Swaps in an antibody Fv against a PadR family transcriptional regulator

Target, a PadR family transcriptional regulator from Bacillota: MQLSQFPQFEIIILHLLKQQDFSGEHIYQILNKHFQIIEGDILISLFFLQDTHLISSYSLENIVFYHIEDPGLVRYTTLKREYQNIHQSMEALFQNEKTKIQ

Starting Fv, with heavy chain (HC) and light chain (LC) each numbered sequentially: VH: EVQLVESGGGLVQPGGSLRLSCAASGFTRPDLYGNWVRQAPGKGLEWVGQIIKYHSDITTHYAESVKGRFTISRDDSKNSLYLQMNSLKTEDTAVYYCARGLNKSILMAYWGQGTTVTVSS VL: DIVMTQTPLSLSVTPGQPASISCKSSQSVEDEYGITFLNWVLQKPGQSPQRLIYEVSKRYSGVPDRFSGSGSGTDFTLKISRVEAEDVGVYYCMQSDDNPTFGQGTKLEIK

Predicted starting complex, target first:
């Protein structure tokens, strides 16, 4: 079983590519607008997603574009569910912390 | 080399129907976005509608001027787009272009030569 | 629909001189990811339309670097640094954030 070095980028990249095909530059620009990131970290994530057959790439007009594959759609659903479960659990834990404080 | 070739244009009376075709060749991957754009004589470009296929999801959108009368479809086995035009009006007289692209940013990267539709009694 | 307004509608330019075309959208054409869907298309006399620029300023392959796009918000500009005879035609801006809409076109002529 292969694991991503940047699991947070995996779900975000898959989310974007679920919407449409993007170039690596598009993905970098979108992520960098919301996060302070290094372009190399995106490339590592893209290589991981390609190596595990979750996404594919192709060239058009000398630009490399990425496309989400069916295994990537399944992976995205799993990651989204796991994130939602973690978020729900943390909210419950935070509420317990508040009730202990008088 | 990517080529788009429209066909099916001609002369038709108001209220009639025509079916336009746009055959694509030279793609190494199917386009995800297909558009029809028309140009009335001496006028500018007017978007008519689009068909988007992304995985199993197929969506279509139409300009208000043609909604309910025109239908866009695709046949991926023939790498073709179609425009079914019903209840034609004289204001539908135009050169019809197909334009194909990858996404919303690269929406109309390839254009055909156009096919002429004349709606006249 | 998003209305695209071009000015001027006609432009006569001496060869080698610059040209500038304005395009204004009735609303923002930027999505939630910060991508601005503003495109430029050229139709040369007797030809079908051809691509020039996507995402405000990005040139398609084969488009000369004398073409440059700029702008933000609702105001966009296409510039040709040195107009050549082959640049004659009608220039359209087009938004693709929603159902695509074209500007009226700007006819560029050589005088």
């Amino acid at each position: 079983m292969q694991l991503s070095q940047f699991p947070q980028f995996e779900i975000i990249i898959l989310h974007l590519l679920k919407q449409q095909d993007f170039s690596g530059e598009h993905i970098y620009q979108i992520l960098n607008k919301h996060f302070q990131i290094i372009e190399g970290d995106i490339l590592i994530s893209l290589f991981f997603l390609q190596d595990t057959h979750l996404i594919s790439s192709y060239s058009l007009e000398n630009i490399v574009f990425y496309h989400i594959e069916d295994p990537g759609l399944v992976r995205y659903t799993t990651l989204k569910r796991e994130y939602q479960n973690i978020h729900q659990s943390m909210e419950a834990l935070f509420q317990n912390e508040k009730t202990k404080i008088q | 080399e990517v080529q788009l070739v429209e066909s099916g244009g001609g002369l038709v009376q108001p209220g009639g129907s025509l079916r336009l075709s746009c055959a694509a060749s030279g793609f190494t991957r199917p386009d995800l976005y297909g558009n029809w754009v028309r140009q009335a004589p001496g006028k500018g470009l007017e978007w008519v509608g689009q068909i988007i296929k992304y995985h199993s999801d197929i969506t279509t959108h139409y300009a208000e001027s043609v909604k309910g009368r025109f239908t866009i479809s695709r046949d991926d086995s023939k790498n073709s787009l179609y425009l079914q035009m019903n209840s034609l009006k004289t204001e539908d007289t135009a050169v019809y272009y197909c334009a194909r692209g990858l996404n919303k940013s690269i929406l109309m990267a390839y254009w055909g030569q156009g096919t002429t539709v004349t709606v006249s009694s | 629909d998003i209305v695209m307004t071009q000015t001027p509608l006609s432009l006569s330019v001496t060869p080698g001189q610059p040209a500038s075309i304005s395009c204004k959208s009735s609303q923002s054409v930027e999505d939630e990811y910060g991508i601005t869907f503003l495109n430029w298309v050229l139709q040369k006399p007797g030809q079908s339309p051809q691509r020039l620029i996507y995402e405000v300023s990005k040139r398609y392959s084969g488009v000369p670097d004398r073409f440059s796009g700029s702008g933000s918000g609702t105001d966009f500009t296409l510039k040709i640094s040195r107009v050549e005879a082959e640049d004659v035609g009608v220039y359209y801006c087009m938004q693709s954030d929603d159902n695509p809409t074209f500007g009226q076109g700007t006819k560029l002529e050589i005088k």

All structures and effects on binding were computed, and none was measured in an experiment.

Trial 1 swapped LC lysine 58 to alanine. The lysine had only grazed target Glu25, His26 and Gln29. After the swap, the binder was predicted to bind as before, and the starting design stayed the current lead. The alanine made no lasting contact, and HC Tyr54 eased off target Leu17. The lysine was probably too peripheral to matter.

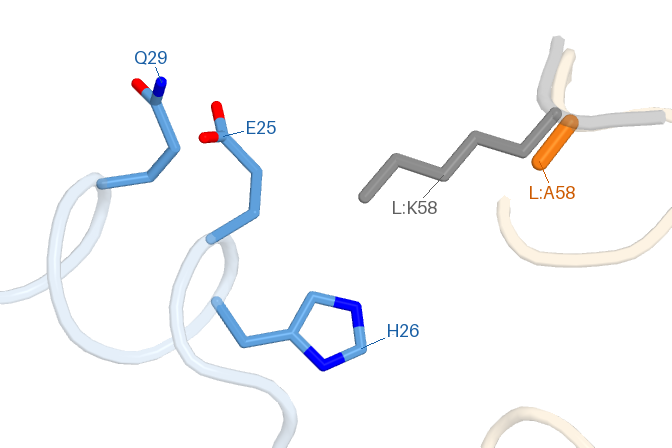
LC lysine 58 to alanine near target Glu25, His26 and Gln29, with the old side chain gray, the new one orange and target residues blue. Dashes in these pictures mark polar contacts in a single prediction; a bond that most other predictions lack is treated as absent in the text.

Trial 2 changed LC serine 61 to alanine, where the serine had rested against target Glu61. The computed verdict was unchanged binding, and the swap was not kept. Alanine touched the same glutamate, suggesting that the hydroxyl added little.

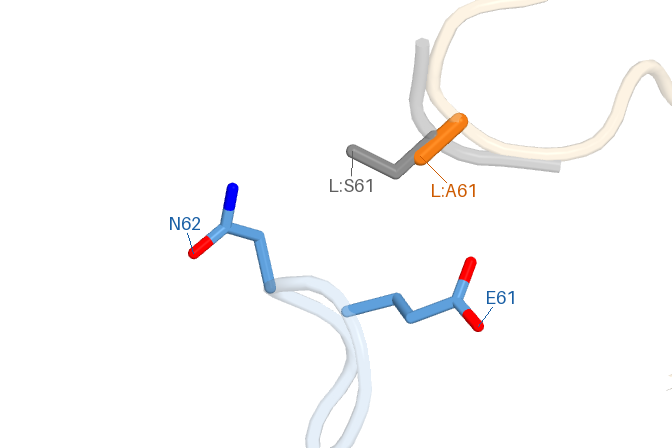
LC serine 61 to alanine, with target Glu61 and Asn62.

Trial 3 swapped HC tyrosine 54 to leucine in CDR-H2. The tyrosine had lain against target Leu17 through Gln20, His67 and Ile68, hydrogen bonding to Asp21 and the Leu17 backbone. The variant was predicted to bind less tightly than the current lead and was dropped. The leucine could not be placed reliably, so its contacts were unknown. It presumably could not replace the broad ring and its hydroxyl.

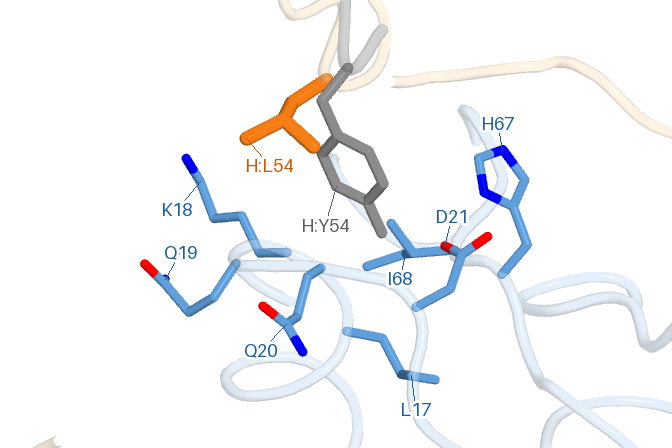
HC tyrosine 54 to leucine, with target Leu17 through Asp21, His67 and Ile68.

Trial 4 changed LC phenylalanine 37 to tyrosine, at a CDR-L1 position with no stable target contact. Introduced into this binder, the swap was a predicted improvement, and the variant became the current lead. The tyrosine hydrogen bonded to target Gln20, while HC Lys104 settled against that glutamine and bonded to it through its own backbone. The added hydroxyl apparently reached a polar partner that the bare ring could not use.

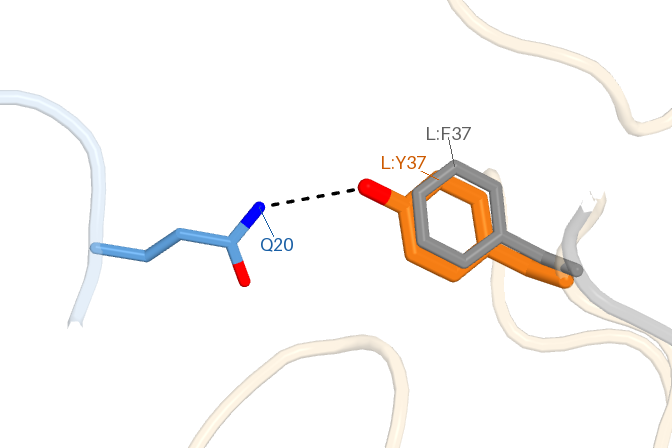
LC phenylalanine 37 to tyrosine, with target Gln20.

Trial 5 swapped HC histidine 55 to phenylalanine. This CDR-H2 histidine had touched target His67, Ile68, Glu69 and Leu73 and hydrogen bonded to the Ile68 backbone. Against the current lead, the variant was modelled as the weaker binder and was set aside. Phenylalanine retained only Ile68 and Leu73, and HC Arg29 lost its salt bridge to target Asp21. The larger rigid ring may have fitted this spot poorly.

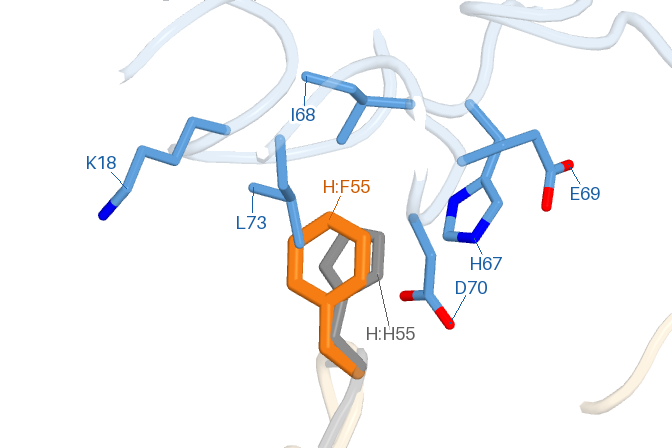
HC histidine 55 to phenylalanine, with target His67 through Asp70 and Leu73.

Trial 6 changed LC isoleucine 35 to methionine in CDR-L1, where the isoleucine had leaned on target Phe22. After the swap, the binder was expected to bind as before, so isoleucine stayed. Methionine lay against target His26 and Ile30 instead, seemingly trading one nonpolar contact surface for another of similar worth.

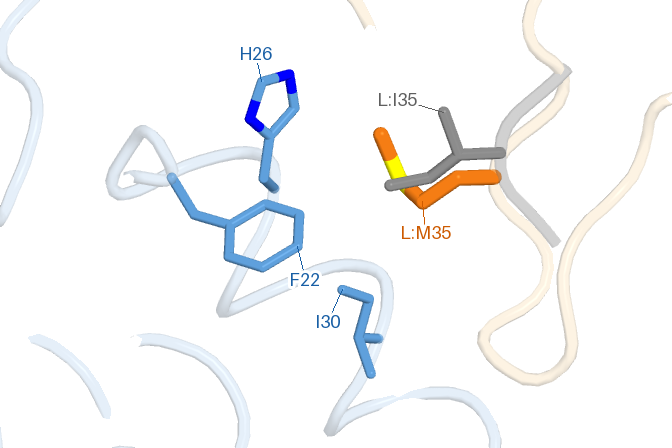
LC isoleucine 35 to methionine, with target Phe22, His26 and Ile30.

Trial 7 swapped HC asparagine 103 to valine in CDR-H3. The asparagine had touched target Gln20 and hydrogen bonded to the Asp21 backbone. The predicted verdict was greatly improved binding, and the swap joined the current lead. Valine sat against target Leu60 and Phe65. HC Ile106 also gained contact with target Leu60 and Glu61, and LC Tyr33 with target Phe22, while HC Arg29 let go of target Asp21 and His67. Covering the hydrophobic face of the target's strands with a compact nonpolar side chain probably outweighed the lost polar bonds.

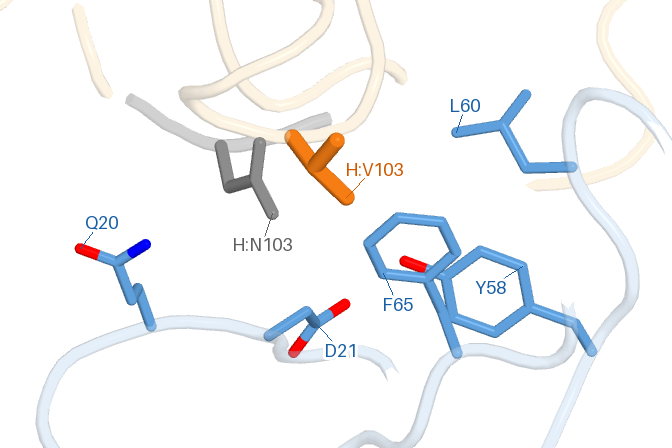
HC asparagine 103 to valine, with target Gln20, Asp21, Tyr58, Leu60 and Phe65.

Trial 8 changed LC tyrosine 33 to asparagine. The ring, in CDR-L1, had covered target Leu16, Phe22 and Ile30. The modelled complex held about as tightly as that of the current lead, which was retained. Asparagine reached only Ile30, and LC Tyr37 lost its hydrogen bond to target Gln20. The contacts did not explain why these losses cost so little.

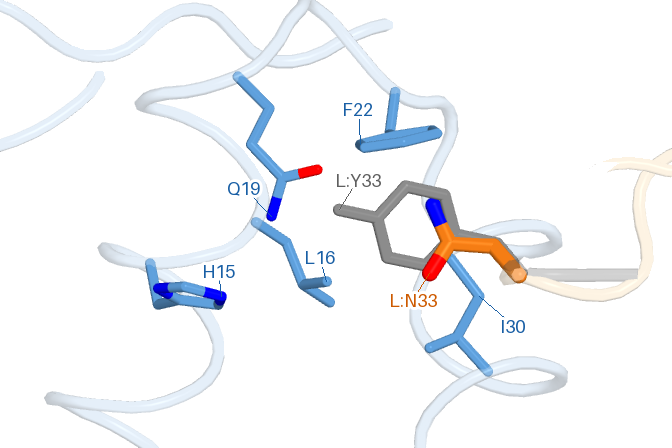
LC tyrosine 33 to asparagine, with target Leu16, Phe22 and Ile30.

Trial 9 swapped HC arginine 29 to glycine in CDR-H1. In the current lead, the arginine touched only target Tyr58. The swap was a setback for predicted binding and was discarded. Glycine had no persistent contact, although HC Pro30 moved onto Tyr58 and HC Ile106 onto target Phe65. The long side chain may have covered Tyr58 better than the proline did, or glycine may have loosened the loop.

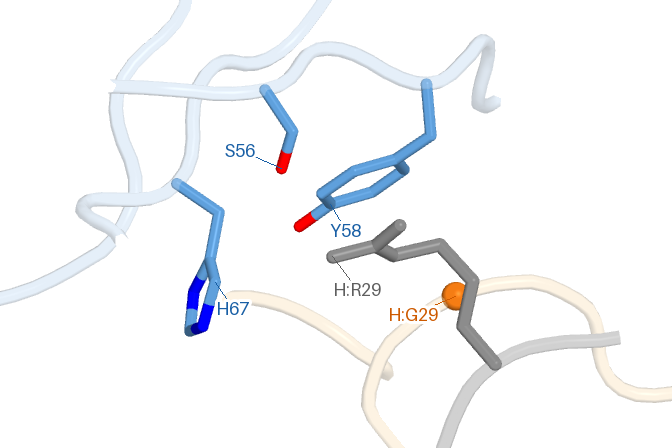
HC arginine 29 to glycine, with target Ser56, Tyr58 and His67.

Trial 10 changed HC histidine 55 to isoleucine. The histidine had met target His67, Ile68 and Leu73, still bonding to the Ile68 backbone. Variant and current lead were predicted to bind about the same, and histidine stayed. Isoleucine touched target Lys18 and Leu73, while HC Tyr54 gained hydrogen bonds to the backbone of target Gln20 and Asp21. The histidine's bond thus looked replaceable, and shape may have been what separated isoleucine from phenylalanine.

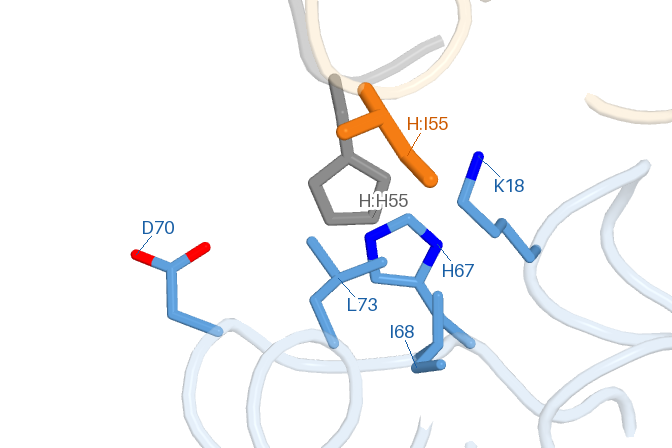
HC histidine 55 to isoleucine, with target Lys18, His67, Ile68 and Leu73.

Trial 11 swapped HC tyrosine 54 to aspartate. The tyrosine had spanned target Leu17 through Asp21 and His67, with hydrogen bonds to Asp21 and the Leu17 backbone. After the swap, the binder was predicted to bind more loosely, and tyrosine was kept. Aspartate merely brushed target Lys18, and HC His55 slipped from target His67 and Ile68. New contacts from HC Ile106 to target Phe65 and from the LC Tyr33 backbone to target Lys33 did not compensate. Like leucine, aspartate probably lacked the ring's reach, and its charge may have been unwelcome near Asp21.

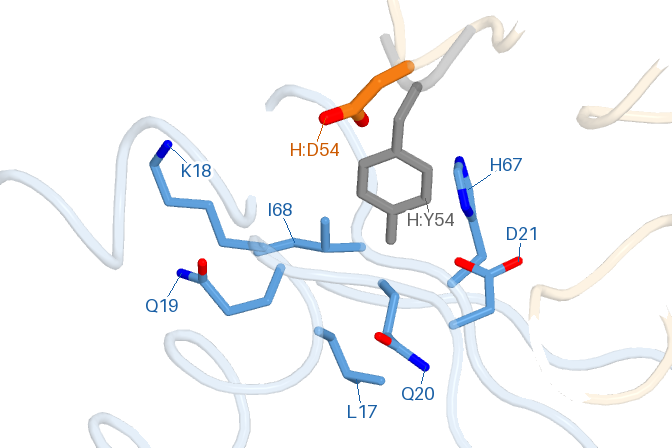
HC tyrosine 54 to aspartate, with target Leu17 through Asp21, His67 and Ile68.

Trial 12 changed LC glutamate 55 to tyrosine in CDR-L2. The glutamate had rested on target His26 and hydrogen bonded to it. The computed verdict was reduced binding, leaving the current lead in place. Tyrosine still touched His26 but bonded to target Gln29 instead, while HC Ile106 met target Phe65 and LC Tyr54 met target Ile63. The pairing of carboxylate and histidine seemed worth more than these additions.

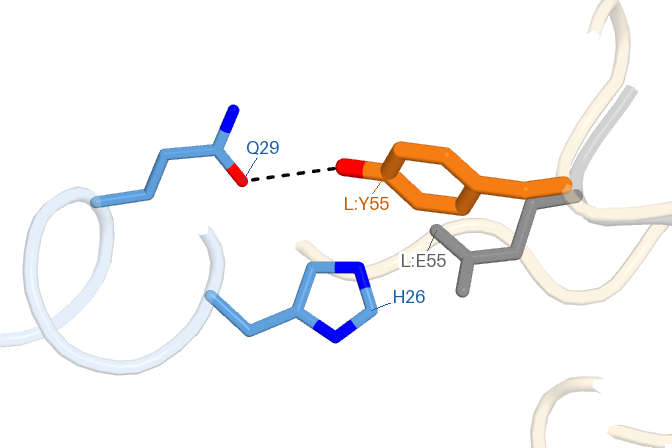
LC glutamate 55 to tyrosine, with target His26 and Gln29.

Trial 13 swapped LC glutamate 55 to histidine, again replacing the hydrogen-bond partner of target His26. The variant complex was predicted to hold far less tightly than the current lead's, and the swap was dropped. The new histidine hardly reached His26, and HC Ile106 lost touch with target Glu61. Giving up close contact as well as the bond may explain why the penalty exceeded that for tyrosine.

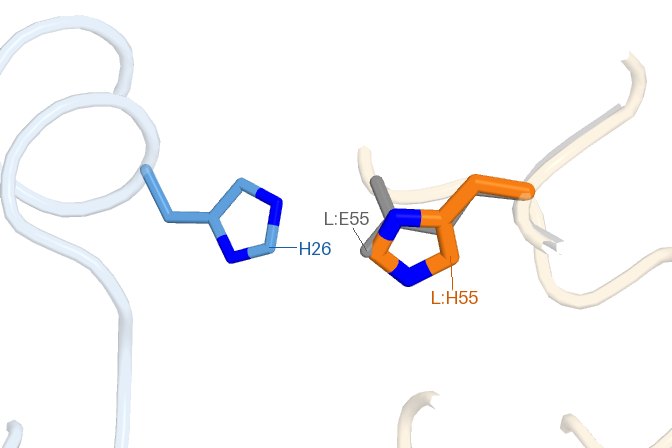
LC glutamate 55 to histidine, with target His26.

Trial 14 changed LC isoleucine 35 to glutamate. The isoleucine had been lying against target Phe22 and His26. In this binder, the swap was a predicted setback and was not carried forward. Glutamate touched and hydrogen bonded to His26 but left Phe22, and LC Tyr54 gained contact with target Glu61. Methionine had left Phe22 without penalty, so the likelier cost was partly burying a charge.

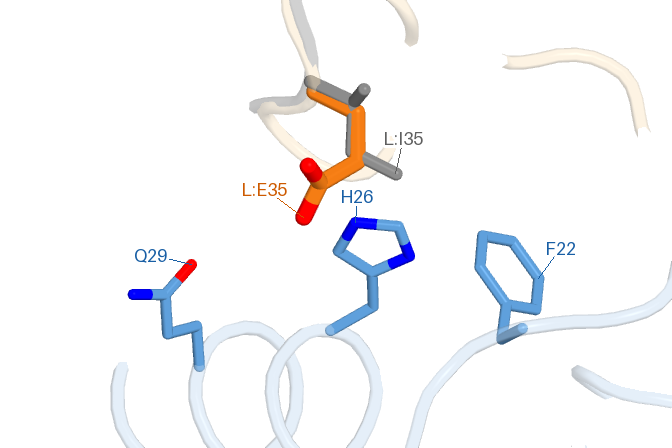
LC isoleucine 35 to glutamate, with target Phe22, His26 and Gln29.

Trial 15 swapped HC isoleucine 106 to methionine in CDR-H3, where the isoleucine had contacted target Leu60 and Glu61. Compared with the current lead, the variant was computed to bind tighter, and it took over. Methionine held those contacts and added target Phe65. Its longer, flexible chain probably covered more of the hydrophobic patch shared with HC Val103.

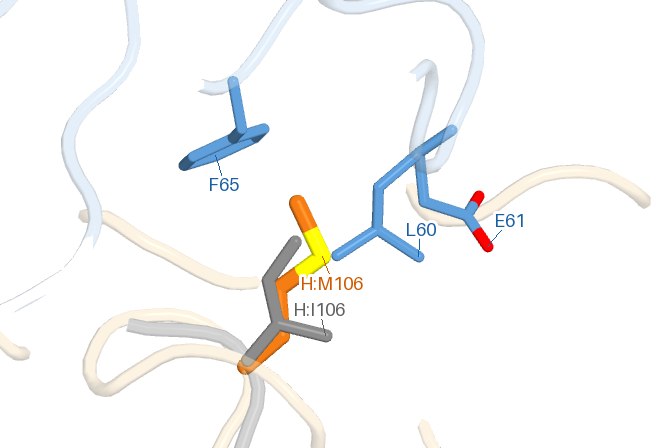
HC isoleucine 106 to methionine, with target Leu60, Glu61 and Phe65.

Trial 16 changed LC serine 61 to tyrosine. By then, this CDR-L2 serine was hydrogen bonding to target Glu61 through both side chain and backbone. After the swap, the binder was expected to bind as before, and serine remained. Tyrosine preserved the backbone bond and leaned on target Asn62. As with alanine, the identity of the side chain appeared to matter little.

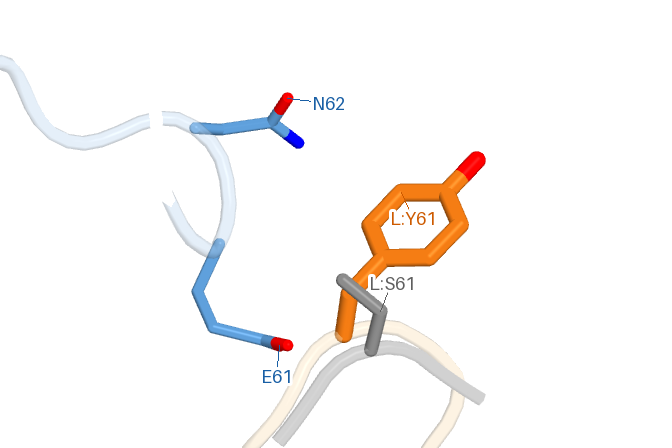
LC serine 61 to tyrosine, with target Glu61 and Asn62.

Trial 17 swapped LC tyrosine 54 to leucine, at a framework position that had just skimmed target Ile63. The predicted verdict was unchanged binding, and the current lead stood. Leucine made no consistent contact, so the ring had probably contributed little.

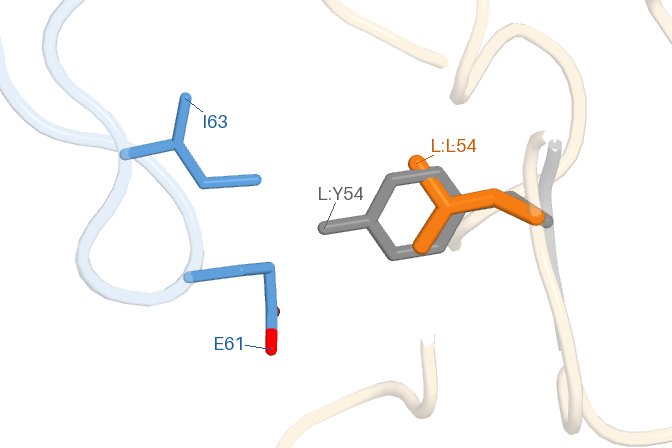
LC tyrosine 54 to leucine, with target Glu61 and Ile63.

Trial 18 changed HC lysine 104 to arginine in CDR-H3, where the lysine had lain along target Gln20. The modelled complex was about as tight as the current lead's, and lysine was kept. Arginine maintained the contact and added a hydrogen bond to Gln20, which may only have replaced bonds to water.

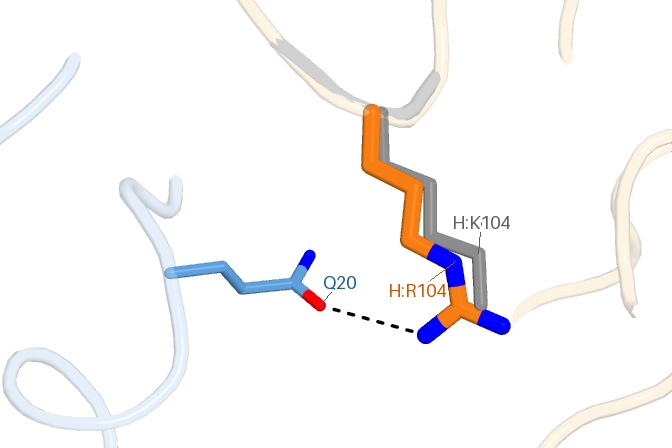
HC lysine 104 to arginine, with target Gln20.

The best design of the series came from trial 15 and combined LC phenylalanine 37 to tyrosine, HC asparagine 103 to valine and HC isoleucine 106 to methionine. It was predicted to bind far better than the start, and its interface was modelled with confidence.

Its sequence: VH: EVQLVESGGGLVQPGGSLRLSCAASGFTRPDLYGNWVRQAPGKGLEWVGQIIKYHSDITTHYAESVKGRFTISRDDSKNSLYLQMNSLKTEDTAVYYCARGLVKSMLMAYWGQGTTVTVSS VL: DIVMTQTPLSLSVTPGQPASISCKSSQSVEDEYGITYLNWVLQKPGQSPQRLIYEVSKRYSGVPDRFSGSGSGTDFTLKISRVEAEDVGVYYCMQSDDNPTFGQGTKLEIK

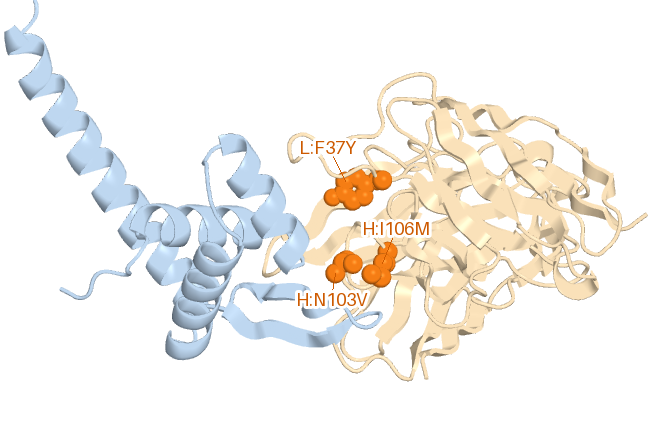
The whole final complex, with the target pale blue, the binder pale orange and side chains that differ from the start as orange spheres.

The predictions favored nonpolar cover for target Leu60 and Phe65, from a compact valine at HC 103 and a longer methionine at HC 106. They also favored well-placed polar groups: tyrosine at HC 54 across target Leu17 through Asp21, tyrosine at LC 37 reaching target Gln20, and glutamate at LC 55 paired with target His26. Arginine was preferred to glycine at HC 29 beside target Tyr58, LC 35 suited nonpolar isoleucine or methionine, and HC 55 accepted histidine or isoleucine. HC Leu102 on target Leu60 and the salt bridge from LC Arg51 to target Glu61 were also part of the interface but went untested.

The swaps tried at LC 33, 54, 58 and 61 and at HC 104 made little predicted difference. The predictions argued against leucine or aspartate at HC 54, phenylalanine at HC 55, a negative charge at LC 35, and tyrosine or especially histidine at LC 55. An added hydrogen bond did not by itself ensure better predicted binding, and the largest gain came with trading polar bonds for hydrophobic contact.